Side-chain swaps in a nanobody against a GntR family regulator

The target, a GntR family transcriptional regulator from Actinomycetes (possibly a single domain): MTEIPEGYGPDDELDRDAPDPVYLQLAAVLVARIKRGDYPPRRAVPGVDRLVQEFGVARGTARKTLVLLAELGIVRTVVGKGSFVIEQKPSEAEPPNASGEDQADEDGLDRV

The starting nanobody, 122 residues: EVQLQASGGGFVQPGGSLRLSCAASGATFLTIAEGWFRQAPGKEREFVSAINGLNPSTHYYADSVKGRFTISRDNSKNTVYLQMNSLRAEDTATYYCAWEQRLLGGKSYYYWGQGTQVTVSS

This is the structural model for those sequences.
């Protein structure tokens, strides 16, 4: 299972010589920026052209990064407009036990 | 893969204070909630406090602890703290930290730490 790597801050530079693939590093930086509040819910993260310009990555790498964030349910891509941060609201109800069976449904999200 | 280590519990008199720590180790930190639950003997596990993982300035508290407990996070240590002040006998419980990780397909998985015992007694 692909995991977003730890240890990246919102202003970190990407390291093409590091063991983490560049698109995962970029995803980690973007998540850190979301956590910092640079891209609040219902606002777009930078698109492909902006990511290429800012980070010096190939267009395919930028696109792969945005696809990963969408697959994780962190953004929703709207064709022609961008990839918008989805509002996440943690449940304050009693969560399932450590088995995890009651936490997730294969078909859906608890929120949008 | 993610492992959570809760610590800081102990024996304290009513009115006292304790600070719990939950340190995370492992490969991923894509979390949407980081927080604490507690379970007293013979009772169901109940929510205590959480930080919104993607909006960390947003904190949540159960009504029974508002004004007495404060949650915080140290990103450099990947650790969440629960400062517990003005402790009461009813706060006696095993305290568990929990992190909610986002998975592919928008699903979530919860990681639980081992509990740390808090005992408030004269």

The site combines target helix residues, including Val31, Lys35, Glu71 and Leu72, with loop residues, including Ile4, Glu6, Ile74 and Gln88 to Ser91. Numbering runs sequentially along each chain and follows no antibody scheme. No experiment stands behind these structures or binding outcomes; all are predictions. Each design is made from, and compared with, the best so far, called the incumbent.

Change: isoleucine in place of Phe29, in the binder's CDR1. Predicted hold on the target: about the same. Phenylalanine only grazes target Ile4 and Glu6, and isoleucine similarly grazes Met1 and Ile4. One marginal contact seems to replace another, and the incumbent stays.

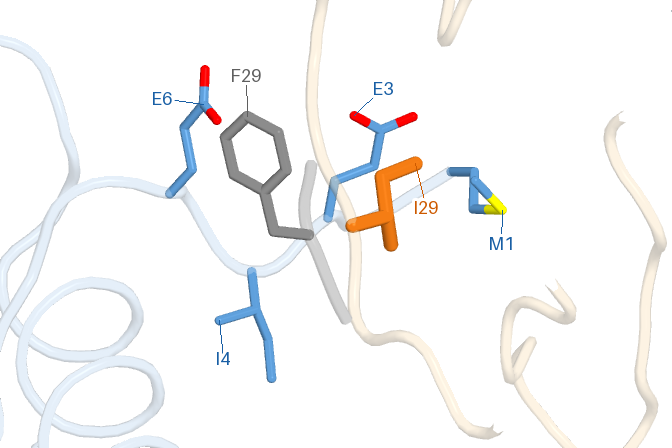
Isoleucine (orange) in place of binder Phe29 (gray), with target Met1, Glu3, Ile4 and Glu6 in blue. Throughout, dashed lines are the polar contacts of just the one model drawn; the text follows the consensus of the predictions, so the two can differ.

The predicted effect of glycine in place of Arg102, in CDR3, is negative. Arginine rests against target Leu72 and hydrogen-bonds to Gln88, while the glycine design has no reliable placement. Removing the side chain probably costs packing and may make the loop floppier.

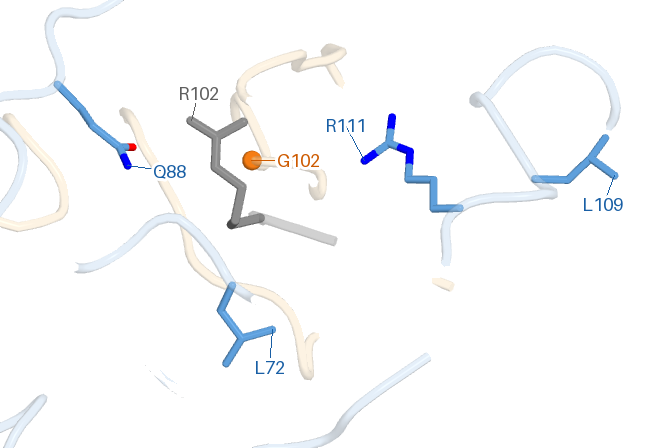
Glycine in place of binder Arg102, with target Leu72 and Gln88.

With lysine in place of Tyr109, in CDR3, modelled binding is essentially unchanged. Tyrosine brushes target Gln103 and lysine brushes Asp102, so this position appears peripheral. The swap is not kept.

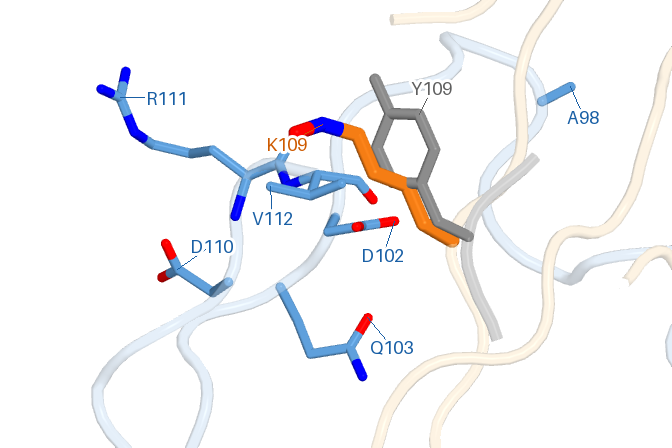
Lysine in place of binder Tyr109, with target Asp102 and Gln103.

Note: asparagine in place of Ser108, in CDR3, is expected to leave the complex about as stable. Serine skims target Gln103 and Ala104, and asparagine makes no lasting contact. As the binder shifts, its Glu100 gains a hydrogen bond to the target Ser91 backbone and its Leu30 leaves target Val31. These may cancel out, and the incumbent stands.

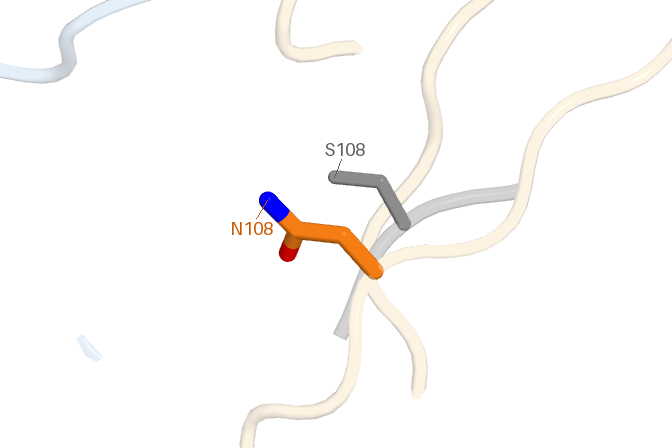
Asparagine in place of binder Ser108, with no target residue near enough to draw.

Basically, glycine in place of Thr31, histidine in place of Arg102 and isoleucine in place of Leu103 push predicted binding downward. In the incumbent, Thr31 in CDR1 and Leu103 in CDR3 touch the target only lightly, while Arg102 engages target Leu72 and Gln88. The new design cannot be placed with confidence. Losing the arginine contacts is a plausible cause, but the swaps are not separated.

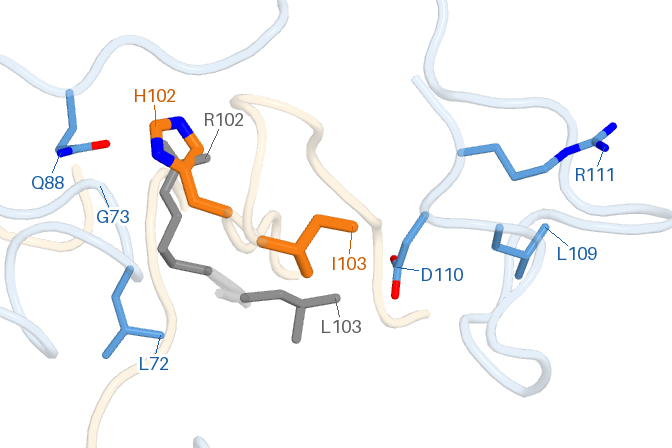
Histidine and isoleucine in place of binder Arg102 and Leu103, with target Leu72, Gly73 and Gln88.

Change: histidine in place of Asn52, in CDR2. Predicted hold on the target: looser. Asparagine hydrogen-bonds to the backbone of target Gln88, and with histidine no dependable complex emerges. A backbone partner has little freedom to adjust, so the bond may need the amide's particular reach and geometry.

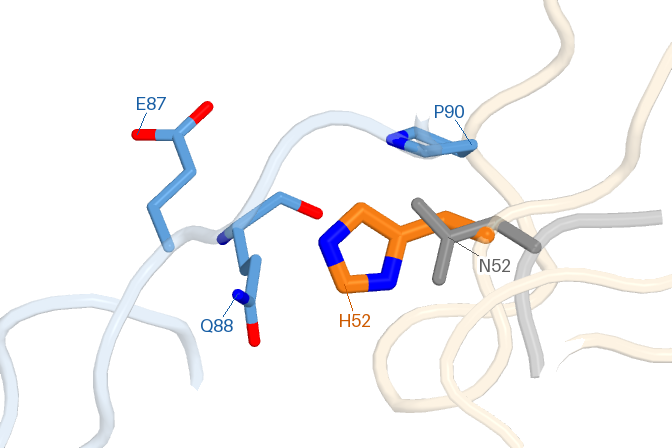
Histidine in place of binder Asn52, with target Glu87, Gln88 and Pro90.

The computed effect of arginine in place of Gly26, tryptophan in place of Thr31 and glutamate in place of Leu54 is negative. The original CDR1 residues make little or no contact, but Leu54 in CDR2 lies against target Lys35 and Gln88. The variant finds no convincing fit. Burying a charge at 54 could be costly even near a lysine, though the added bulk in CDR1 could also be responsible.

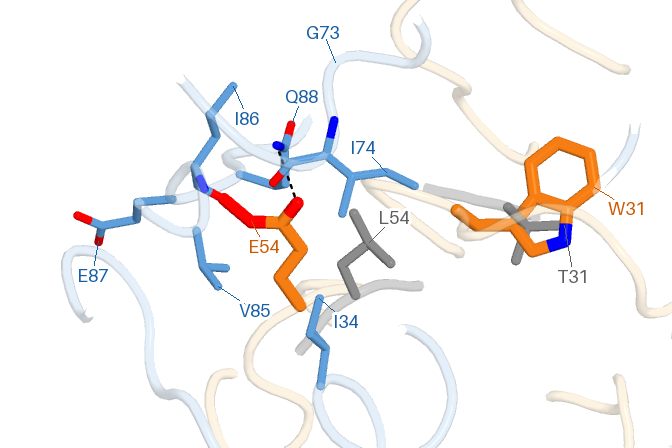
Glutamate and tryptophan in place of binder Leu54 and Thr31, with target Ile34, Ile74 and Gln88.

With asparagine in place of Leu30, isoleucine in place of Leu103 and arginine in place of Lys107, predicted binding deteriorates. Leu30 in CDR1 sits on target Ile4, Val31 and Ile74, whereas the original CDR3 residues make only glancing contact. The variant's position is uncertain. A polar amide would suit that hydrophobic patch poorly, although this swap is not tested alone.

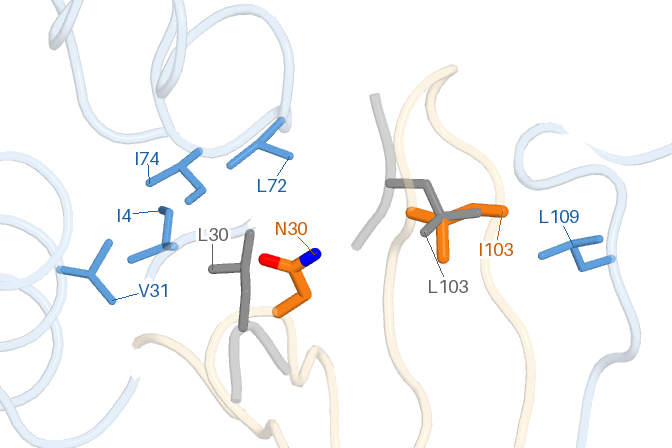
Asparagine and isoleucine in place of binder Leu30 and Leu103, with target Ile4, Val31, Leu72 and Ile74.

Note: phenylalanine in place of Leu103, in CDR3, is expected to strengthen the complex. Both side chains merely brush target Glu71 and Leu72, so local contacts do not explain the gain. The binder shifts and its Thr28 gains a hydrogen bond to target Glu6, suggesting an indirect benefit. This design becomes the incumbent.

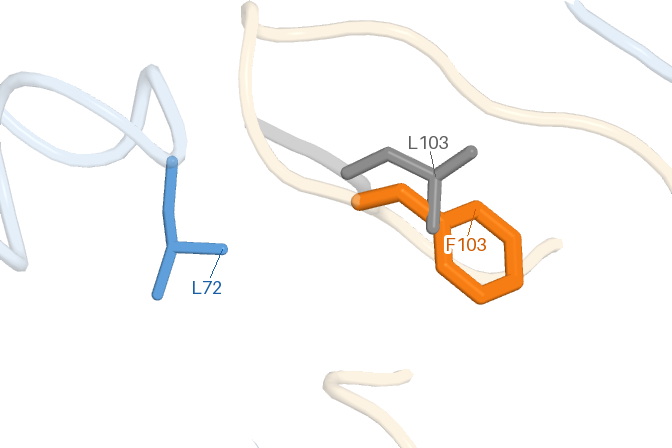
Phenylalanine in place of binder Leu103, with target Leu72.

Basically, glycine in place of Leu104, in CDR3, pushes modelled binding downward. Leucine packs against target Glu71 and Leu72. With glycine the binder moves, and the position makes only faint contact with target Met1. The leucine probably anchors this loop on the helix, and it stays.

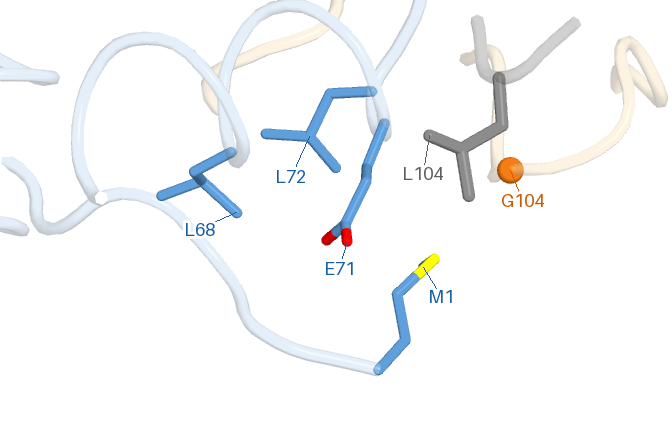
Glycine in place of binder Leu104, with target Met1, Glu71 and Leu72.

Change: leucine in place of Arg102. Predicted hold on the target: tighter. In the incumbent, arginine lies on target Leu72 and hydrogen-bonds to its backbone and to Gln88. Leucine instead packs against target Ile74, which binder Leu54 leaves as the complex rearranges. Binder Phe29 trades target Glu3 for Ile4 and Ala28, and the binder's Thr28 backbone bonds to target Glu6. Taken with the glycine result, this suggests that position 102 needs packing more than charge. Leu102 joins Phe103 in the incumbent.

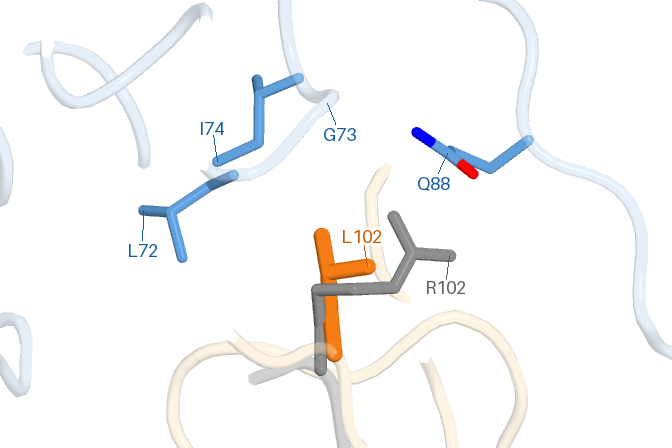
Leucine in place of binder Arg102, with target Leu72, Ile74 and Gln88.

The predicted effect of phenylalanine in place of Leu54, leucine in place of Glu100 and glycine in place of Leu104 is strongly negative. No trustworthy arrangement remains to show how the ring would meet target Lys35 and Gln88. Leucine cannot reproduce the side-chain hydrogen bonding of Glu100, in CDR3, to target Ser91, and glycine at 104 is already unfavorable alone. Both may contribute.

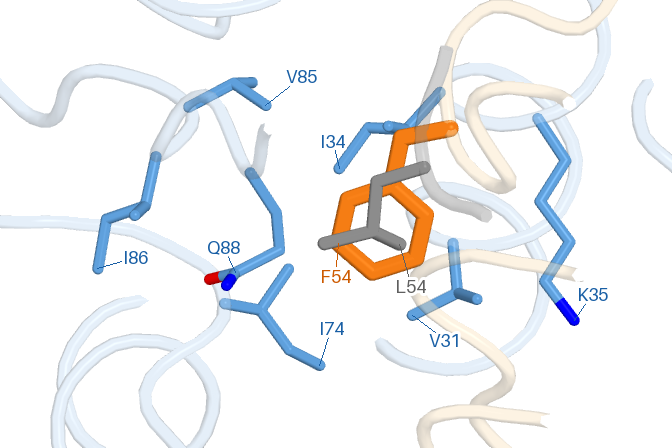
Phenylalanine in place of binder Leu54, with target Val31, Lys35, Ile74 and Gln88.

With glutamine in place of Ile32, glutamate in place of Gly106 and leucine in place of Tyr110, computed binding deteriorates sharply. In the incumbent, Ile32 in CDR1 leans on target Gln88, while in CDR3 Gly106 bonds backbone to backbone with target Glu71 and Tyr110 rests on target Ser91. The variant has no reliable placement, and any of these swaps could be responsible.

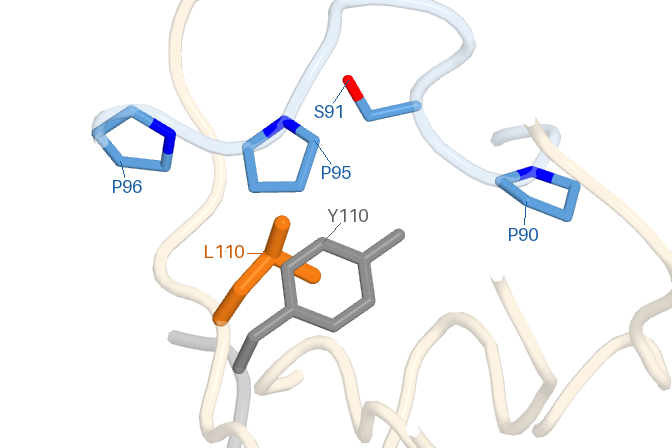
Leucine in place of binder Tyr110, with target Pro90, Ser91 and Pro95.

Note: threonine in place of Asn52 is expected to weaken the complex greatly. Asparagine still bonds to the target Gln88 backbone in the incumbent, and the threonine design cannot be positioned confidently. Threonine is polar but shorter and branched. Since histidine also fares worse, polarity alone seems insufficient here.

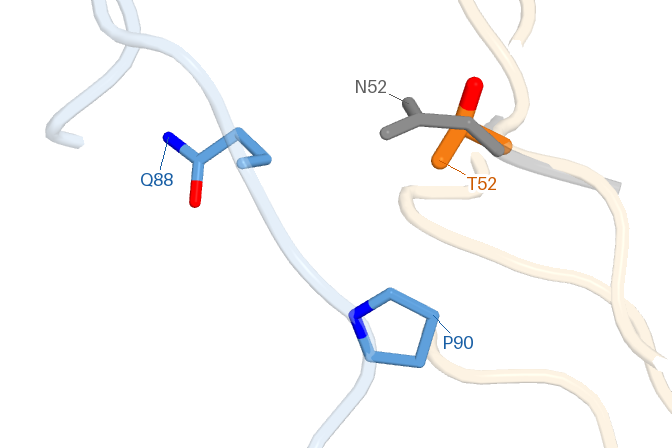
Threonine in place of binder Asn52, laid onto the incumbent's pose, with target Gln88 and Pro90.

Basically, valine in place of Phe29, phenylalanine in place of Leu54 and lysine in place of Tyr109 push predicted binding upward. Val29 keeps the packing on target Ile4 and Val31 and the backbone bond to Lys35, gives up Ala28, and adds packing and a backbone bond to Glu6. Phe54 keeps target Lys35 and Gln88 and also reaches Val31 and Ile74, plausibly because its ring covers more hydrophobic surface. Lys109 makes no stable contact. In the shifted complex, binder Leu102 gains target Gln88, while binder Leu30 and Pro56 lose target Val31 and Lys35 respectively. No single swap can take the credit, and all three enter the incumbent.

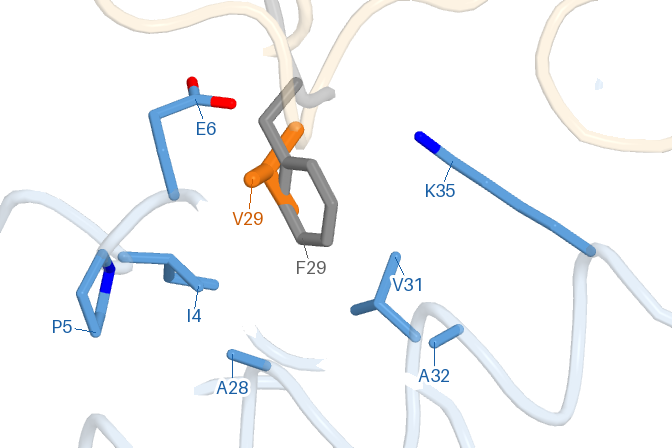
Valine in place of binder Phe29, with target Ile4, Glu6, Val31 and Lys35.

Change: histidine in place of Phe54. Predicted hold on the target: far looser. Histidine leaves the phenylalanine's partners to lie on target Val85 and hydrogen-bond to the Ile86 backbone. The binder moves, and although its Leu30 gains target Val31, Lys35 and Ile74, its Thr28 and Val29 lose their hydrogen bonds to target Glu6. The more polar ring apparently favors a different spot, at the expense of those CDR1 bonds. The incumbent stays.

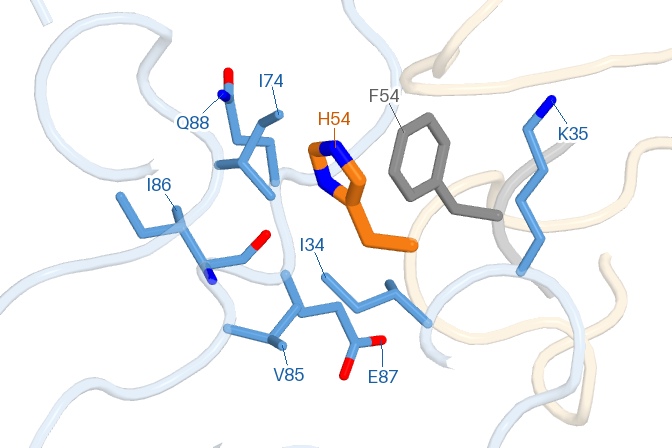
Histidine in place of binder Phe54, with target Lys35, Ile74, Val85 and Ile86.

The best design overall carries Val29, Phe54, Leu102, Phe103 and Lys109. It is predicted to bind far better than the start, with moderate confidence in the modelled interface.

Its sequence: EVQLQASGGGFVQPGGSLRLSCAASGATVLTIAEGWFRQAPGKEREFVSAINGFNPSTHYYADSVKGRFTISRDNSKNTVYLQMNSLRAEDTATYYCAWEQLFLGGKSKYYWGQGTQVTVSS

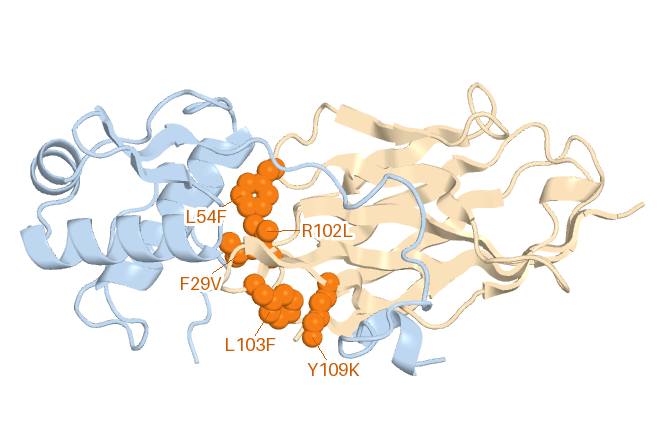
The final complex, with the target pale blue, the binder pale orange and side chains that differ from the start as orange spheres.

The predictions favor hydrophobic side chains over the target surface formed by Ile4, Val31, Leu72 and Ile74. The binder supplies valine at 29, phenylalanine at 54 and leucines at 30, 102 and 104. Phenylalanine is also favored at 103, perhaps indirectly, while 108 and 109 tolerate the swaps tried.

Around that patch, the favored design keeps well-placed hydrogen bonds: binder Thr28 and Val29 to target Glu6, binder Asn52 to the target Gln88 backbone, binder Glu100 to target Ser91, and binder Gly105 and Gly106 to the target Glu71 backbone. The predictions argue against histidine or threonine at 52, histidine at 54 and glycine at 102 or 104. Polar residues at 30 or 32, glutamate at 54 or 106 and leucine at 100 or 110 also look risky, though that evidence comes only from combined swaps.